The target is a HEAT repeat domain-containing protein from Clostridia.

Target sequence: MTEETKLKIMNELQQHGYAINNINDLFNISHKDRKLIPYLLELLDYLSDERDKEFVVRCLGVKGFTEAIPKLLTEFKSAKNNYYRWAIANSINIIHSMTIEKELIELSSSKKYGTGRQMLVLSLGEYKSDLSLNCLVSLLNDEEVRGHALQALGKCGNPEVLSYIEMYCNSENNWIKKVAINAAKKIKRKYL

Starting minibinder sequence: MLVLRFLDDDDTDVVEIDDDGFIILYRFGNYVDAQVYDDDDDVELFLFKLDEDGDLELLRYYDD

In silico complex, binder last:
């Protein structure tokens, strides 16, 4: 992001009652600053470089910023850079909306989004529903999101999926193995 | 202080902590997202900026 663009953003933030001396201080926003959401969403239309948009999207990753969800879903679908798409999914997960299960299942199941879907897959574990659980079990067959599906199954906490998770506890891929063991531990600790 | 360095161009890595803990690191461009797992059920989330020298600056800790 250019210094001119940073100064413009900081000046406009000050006009909204949010004065900062360094652009990265925008990461200090919390649920109390939800009045900034409309301005941050307008920045996504103003900025053209997806690396600059990624910064704004990551700032929008605040638990409870559900007003941003419709725009973030649109940006996820239209993103051209996989890093930008992944960051959008990450912020959607952090916002923690509980009203978009069908959209998350659809996007998580679309292989065209590649690894950019990973954090959407993770977010399905928060729903703790049969619909999301069945989607997550199916996604274990997808290597691009397998680790995130394992993490989400552990968060879901349903003992019915233990046999699927335990298939990966001896994986030759170290991070898959660690996530599978941790997910199985979480479920057993909760129900055993 | 934990110093995180990537040896290869992998975008996901695991760093073991002690006997039971581990960190999952996602590197995407100039950002590193860290998910810290311990023996408890909670996962701590961190966002770092990766500088040109490979050093990490903490940008956000995601407080539940």
């Amino acid at each position: 992001m250019t210094e001119e663009t940073k100064l413009k953003i900081m000046n406009e933030l000050q006009q909204h009652g949010y004065a900062i001396n360094n652009i990265n201080d925008l990461f200090n926003i919390s649920h109390k600053d939800r009045k900034l959401i409309p301005y941050l969403l307008e920045l996504l239309d103003y900025l053209s470089d997806e690396r600059d948009k990624e910064f704004v999207v990551r700032c929008l990753g605040v638990k409870g910023f559900t007003e941003a969800i419709p725009k973030l879903l649109t940006e996820f679908k239209s993103a051209k850079n996989n890093y930008y798409r992944w960051a959008i999914a990450n912020s959607i997960n952090i916002i923690h909306s509980m009203t978009i299960e069908k959209e998350l299942i659809e996007l998580s199941s679309s292989k065209k989004y590649g690894t950019g879907r990973q954090m959407l897959v993770l977010s399905l574990g928060e729903y703790k529903s049969d619909l999301s659980l069945n989607c997550l079990v199916s996604l274990l067959n997808d290597e691009e999101v397998r680790g995130h599906a394992l993490q989400a199954l552990g968060k879901c906490g349903n003992p019915e999926v233990l046999s699927y998770i335990e298939m990966y506890c001896n994986s030759e891929n170290n991070w898959i193995k660690k996530v599978a063991i941790n997910a199985a531990k979480k479920i057993k600790r909760k129900y055993l | 202080m934990l110093v995180l360095r990537f040896l290869d161009d992998d975008d996901t890595d695991v760093v073991e902590i002690d006997d039971d803990g581990f960190i999952i690191l996602y590197r995407f461009g100039n950002y590193v997202d860290a998910q810290v797992y311990d023996d408890d059920d909670d996962v701590e989330l961190f966002l770092f900026k990766l500088d040109e020298d490979g050093d990490l600056e903490l940008l956000r800790y995601y407080d539940d």

All structures and changes in binding described here are computed predictions, not laboratory measurements.

## Variant 1: I24L

Q: What happens when I24L swaps one branched hydrophobic side chain for another in the binder's second strand?

A: Predicted binding is essentially unchanged, and the starting design remains the parent sequence. Both isoleucine and leucine rest against the target's W175, which suggests that this indole ring accepts either shape.

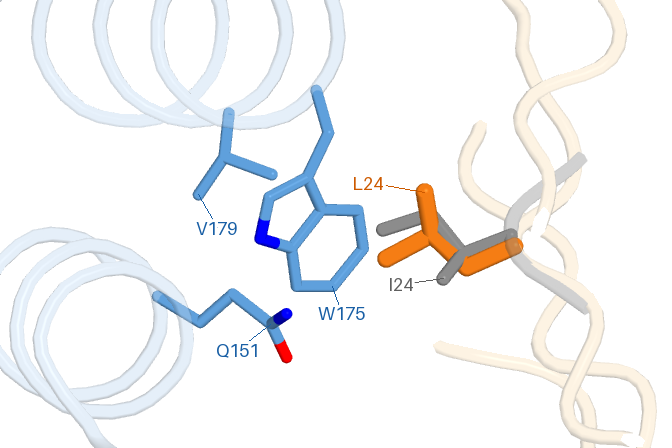
Binder replacement I24L, with the old side chain in gray, the new one in orange, and target residues Q151, W175 and V179 in blue. The close-ups each come from a single predicted structure, whose polar contacts are dashed; some don't hold up in repeat predictions, and the text doesn't count them.

## Variant 2: F28N, L47R, L59F

Q: How does the binder fare with F28N in strand 2, L47R in strand 4 and L59F in strand 5?

A: It scores below the parent sequence and is set aside. In the parent, F28 lies against target Y83 and W86, L47 against target F27 and R58, and L59 against target N24 and F27. The variant cannot be placed reliably on the target, so its contacts are unknown. Making two hydrophobic positions polar may cost packing, and an arginine could be repelled by target R58, but no single replacement can be blamed.

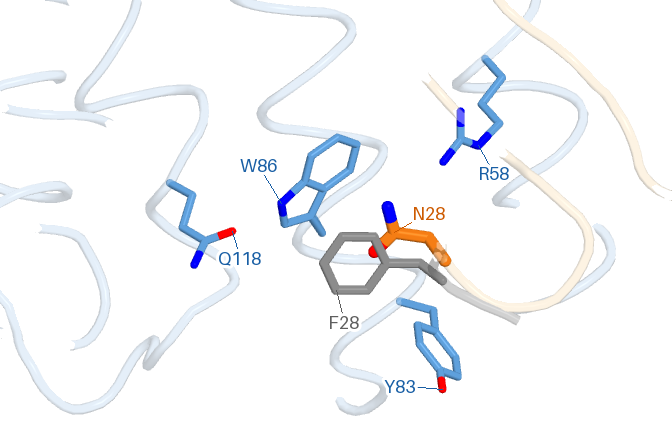
Binder replacement F28N with target residues R58, Y83, W86 and Q118.

## Variant 3: E57D

Q: E57D shortens an acidic side chain in the binder's fifth strand. What is the effect?

A: The calculation shows no real preference, so the parent sequence stays. Neither glutamate nor aspartate keeps a consistent contact with the target, which probably explains why the length matters little.

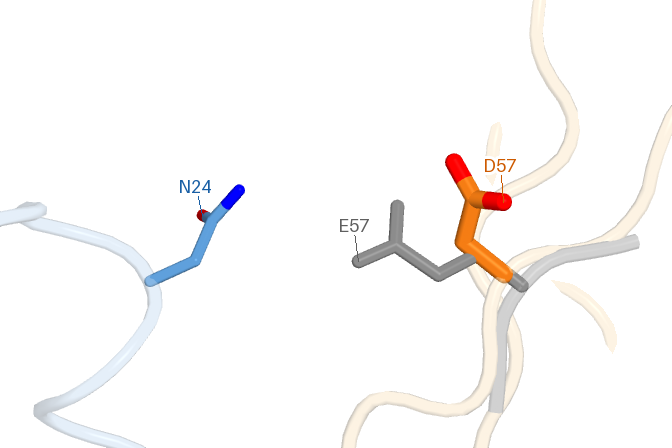
Binder replacement E57D with target residue N24.

## Variant 4: R60Y

Q: What follows when R60Y puts an aromatic ring in the binder's fifth strand?

A: Predicted binding is far weaker, and arginine is retained. R60 packs against target F27 and hydrogen bonds to the target backbone at F27, R58 and G61. With tyrosine, the prediction settles on no dependable binding arrangement. A likely reason is that a rigid phenol cannot reproduce the way arginine's flexible chain brings hydrogen bond donors to backbone carbonyls.

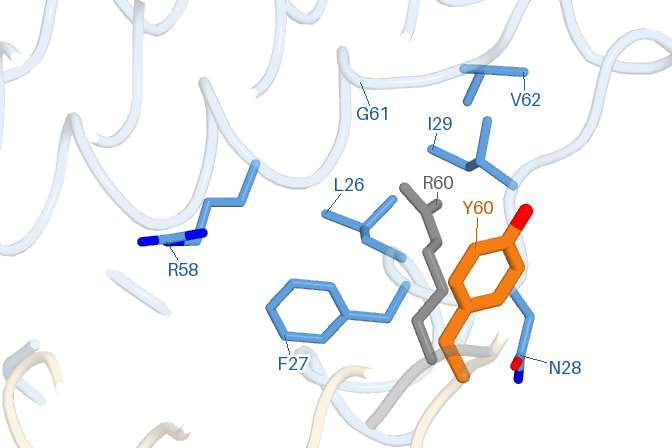
Binder replacement R60Y with target residues including F27, R58 and G61.

## Variant 5: F22S, D38V, L47E

Q: The binder receives F22S in strand 2, D38V in a loop and L47E in strand 4. How does it compare?

A: This combination is strongly disfavored by the calculation and is dropped. In the parent sequence, F22 lies against target K178 and N182, D38 only grazes target N182, and L47 meets target F27 and R58. The variant's placement is too uncertain to show new contacts. Removing the ring at 22 and putting a charge at 47 could each spoil packing, though the three effects cannot be separated.

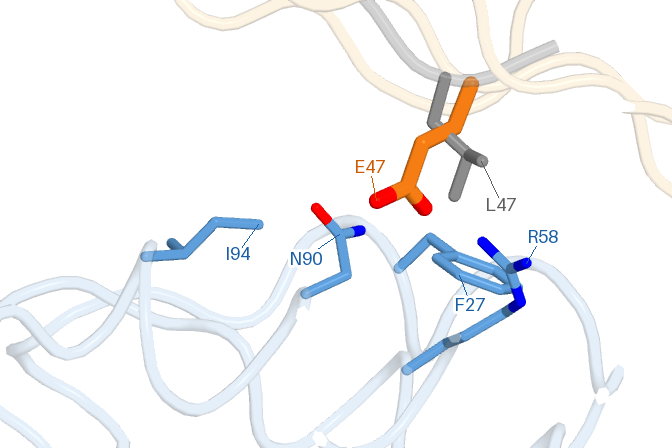
Binder replacement L47E with target residues F27, R58, N90 and I94.

## Variant 6: E16T

Q: How does E16T, which removes a charge from the binder's first strand, affect predicted binding?

A: It stays about the same, and E16 is kept. The glutamate packs against target K178 and forms a salt bridge with it, whereas threonine hardly reaches it. Binder F22 also loses its contact with K178, while binder D41 gains one with target K186. The salt bridge appears dispensable, as charge pairs competing with water often are.

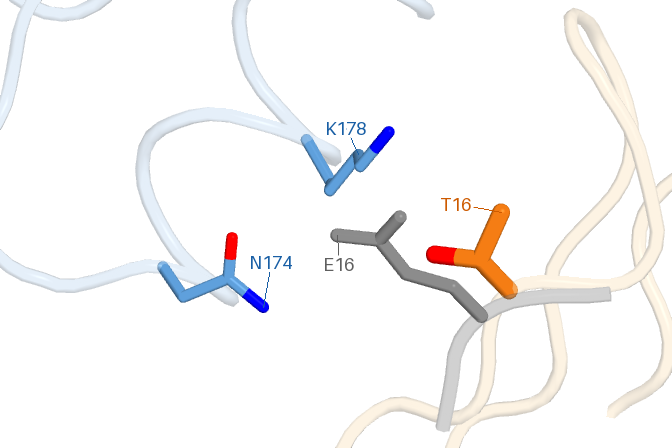
Binder replacement E16T with target residues N174 and K178.

## Variant 7: V14A, E57S, Y62W

Q: What is the combined effect of V14A in the binder's first strand, E57S in its fifth and Y62W in a loop?

A: The variant scores level with the parent sequence and is not adopted. A14 still touches target W175, and position 57 still has no lasting partner. W62 keeps the tyrosine's contact with target I94 and adds a hydrogen bond to the backbone of target G61. Elsewhere, the gains include a salt bridge from binder D41 to target K186, but binder D33 and Q35 lose hydrogen bonds to target N90 and Q151, respectively. These changes may cancel, or each may be minor.

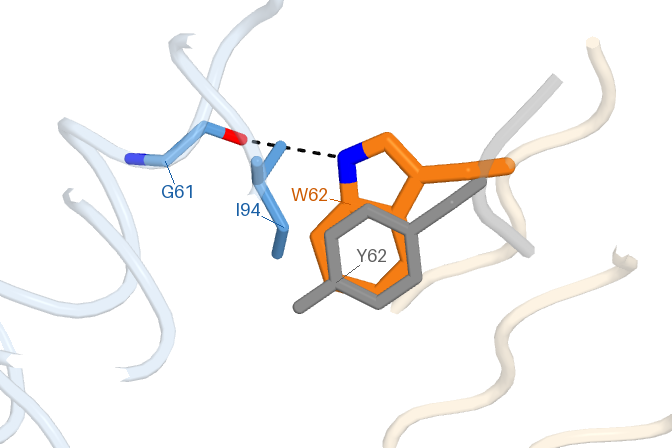
Binder replacement Y62W with target residues G61 and I94.

## Variant 8: Y37F

Q: Y37F removes a hydroxyl from a ring in the binder's third strand. How does the design respond?

A: Predicted binding is stronger, and this variant becomes the parent sequence. Y37 hydrogen bonds to target Q151, while F37 packs against that residue instead. Binder R60 also shifts, gaining a hydrogen bond to the backbone of target I29 and losing its packing against target F27. The hydroxyl's bond may not repay the cost of shedding water, or the plain ring may simply fit more comfortably.

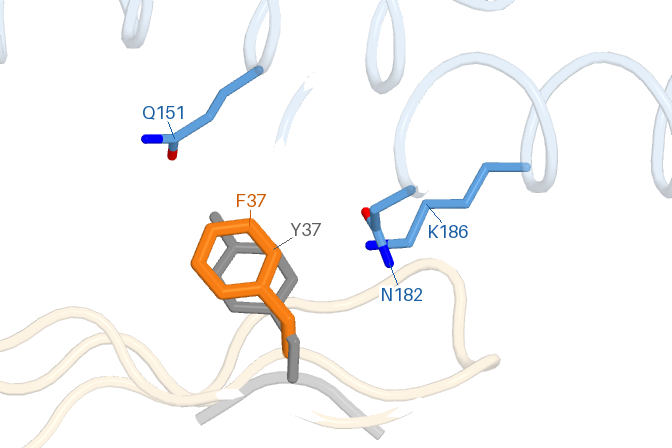
Binder replacement Y37F with target residues Q151, N182 and K186.

## Variant 9: F28I

Q: What comes of F28I, an exchange of aromatic for aliphatic in the binder's second strand?

A: The variant is expected to be a stronger binder, so F28I joins Y37F in the parent sequence. Isoleucine meets the same target residues as phenylalanine, Y83 and W86, while binder R60 loses its hydrogen bonds to the target backbone at F27 and I29. These contacts do not explain the gain. One possibility is that a beta-branched residue steadies the strand while preserving hydrophobic contact.

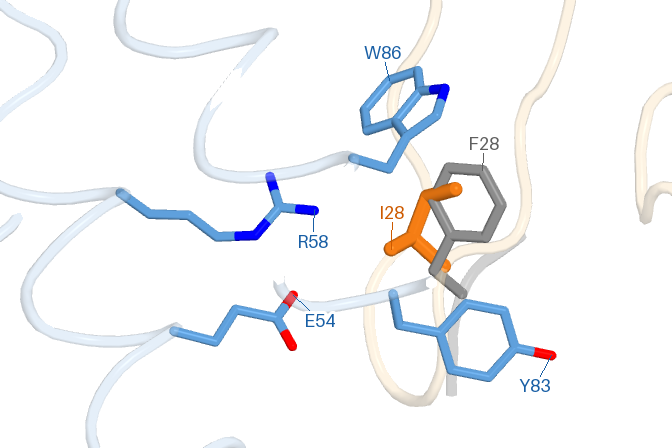
Binder replacement F28I with target residues E54, R58, Y83 and W86.

## Variant 10: F37H

Q: F37H places a smaller, more polar ring in the binder's third strand. Where does it rank?

A: It ranks alongside the parent sequence, which keeps F37. Phenylalanine sits against target Q151 and N182, but histidine only brushes them. Binder E16 loses its salt bridge to target K178, while binder R60 regains backbone hydrogen bonds to target F27 and I29. Close packing at 37 therefore seems unnecessary, unless the gains at R60 compensate.

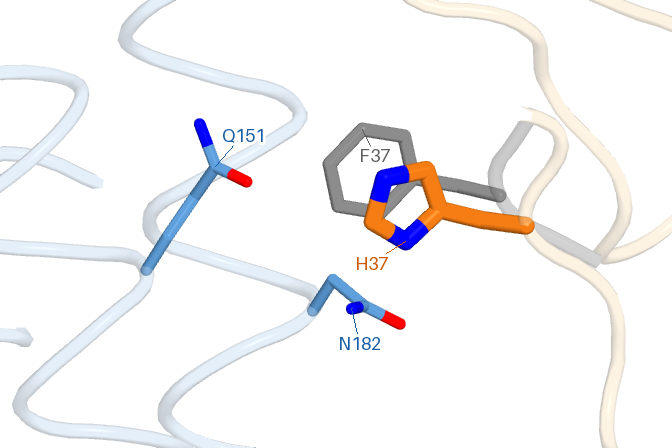
Binder replacement F37H with target residues Q151 and N182.

## Variant 11: R60M

Q: How does the binder fare when R60M puts a flexible, uncharged side chain in strand 5?

A: It is expected to bind more weakly, and R60 stays. Arginine's hydrogen bond to the backbone of target G61 gives way to methionine packing against target F27. Together with R60Y, this suggests that the site prefers a long, positively charged hydrogen bond donor to bulk alone.

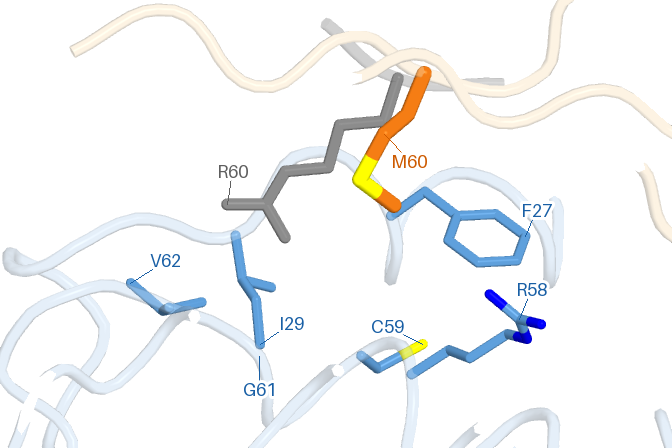
Binder replacement R60M with target residues including F27, I29, R58 and G61.

## Variant 12: Y26F

Q: What happens when Y26F takes the hydroxyl off a tyrosine in the binder's second strand?

A: Predicted binding hardly moves, and the parent sequence keeps Y26. Tyrosine contacts target W86, M119 and H148 and hydrogen bonds to H148. Phenylalanine lies against target H148 and W175 instead, and binder D33 loses its bond to target N90. The ring appears sufficient here, although removing a hydroxyl does not bring the benefit seen at position 37.

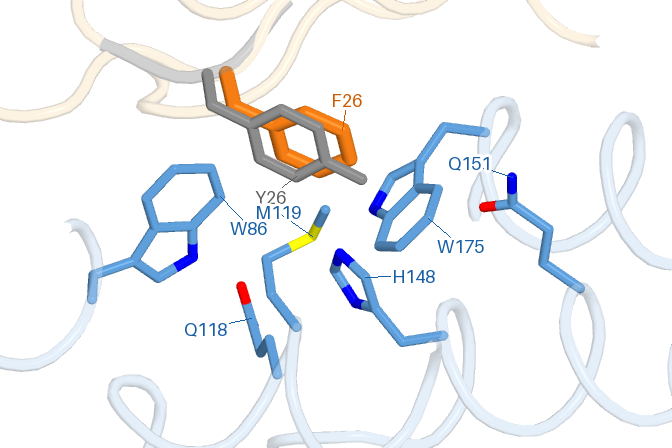
Binder replacement Y26F with target residues including W86, M119, H148 and W175.

## Variant 13: F37D

Q: F37D introduces a short acidic side chain into the binder's third strand. What is the result?

A: The variant scores far below the parent sequence and is discarded. F37's packing against target Q151 and N182 is replaced by a hydrogen bond to Q151 and a salt bridge with target K186. Binder F22 also loses contact with target K178, although binder R60 gains bonds to the target backbone. The new polar contacts probably cannot pay for desolvating a carboxylate and losing the ring. Both residues that hydrogen bond to Q151 from here, tyrosine and aspartate, fare worse than phenylalanine.

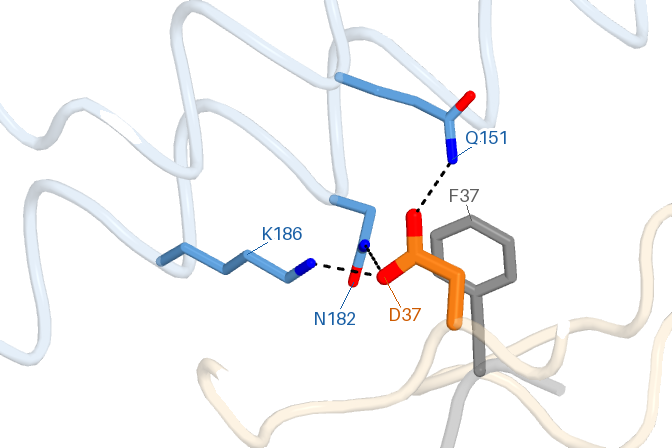
Binder replacement F37D with target residues Q151, N182 and K186.

## Variant 14: L45M

Q: How does L45M, giving an unbranched side chain in the binder's fourth strand, compare?

A: The calculation rates the two about equally, so L45 remains. Leucine skims target I94, and methionine makes similarly faint contact with target N90 and M119. A backbone hydrogen bond between binder D39 and target R189 disappears without evident cost. Position 45 seems peripheral.

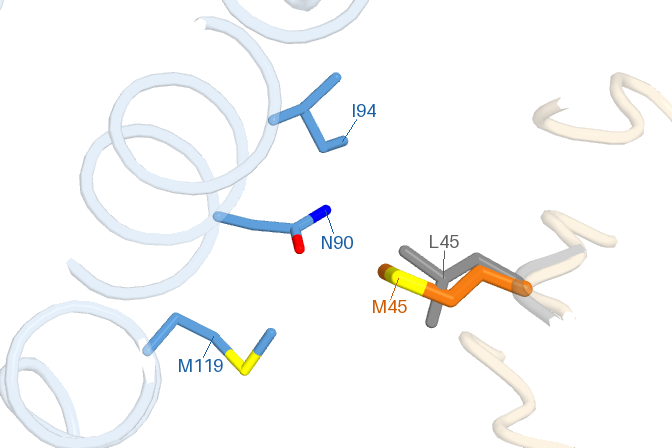
Binder replacement L45M with target residues N90, I94 and M119.

## Variant 15: T12V, D33N, D38T

Q: What do T12V in the binder's first strand, D33N in its third and D38T in a loop do together?

A: They are favored by the calculation, and all three enter the parent sequence. V12 packs against target W175, where the parent's T12 has no stable contact. N33 stays against target W86, trades aspartate's salt bridge with target R58 for a hydrogen bond, and loses the bond to target N90. T38, like D38, only grazes target N182. Added hydrophobic contact with W175 is a plausible contributor, but none of the replacements is tested alone.

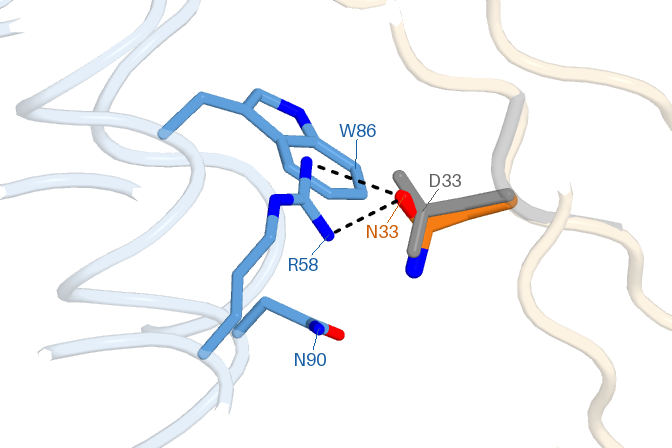
Binder replacement D33N with target residues R58, W86 and N90.

## The resulting design

The best design carries T12V, F28I, D33N, Y37F and D38T. Its predicted binding is far stronger than that of the starting design, and its interface is modelled with confidence.

Final sequence: MLVLRFLDDDDVDVVEIDDDGFIILYRIGNYVNAQVFTDDDDVELFLFKLDEDGDLELLRYYDD

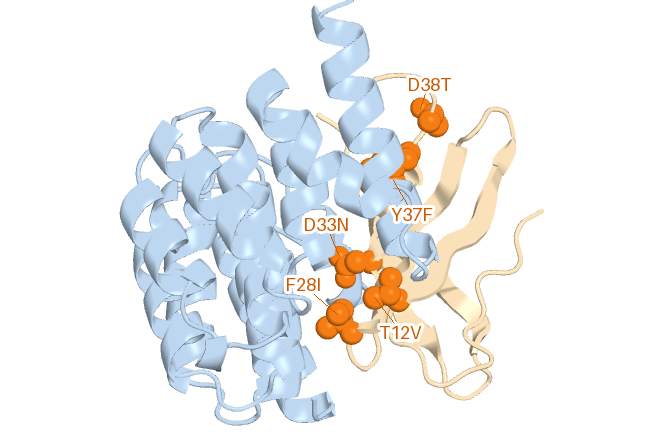
The final complex, with the target in pale blue, the binder in pale orange and side chains that differ from the start as orange spheres.

The predictions favor a binder whose strands cover the target's aromatic residues with hydrophobic side chains: V12, V14 and I24 on target W175, I28 on target Y83 and W86, and L47 and L59 on target F27. Binder rings extend this surface, with F22 against target K178, V179 and N182, Y26 against target W86 and H148, and F37 against target Q151 and N182. Histidine does about as well at 37. At binder position 60, arginine, which reaches the target backbone at G61, is the best of the residues tried.

The calculation tolerates conservative changes at binder positions 24, 26, 45 and 57, as well as loss of the salt bridge at 16. It disfavors tyrosine or methionine at 60, tyrosine and especially aspartate at 37, and the combinations that put a charge at 47 alongside a small polar residue at 22 or 28.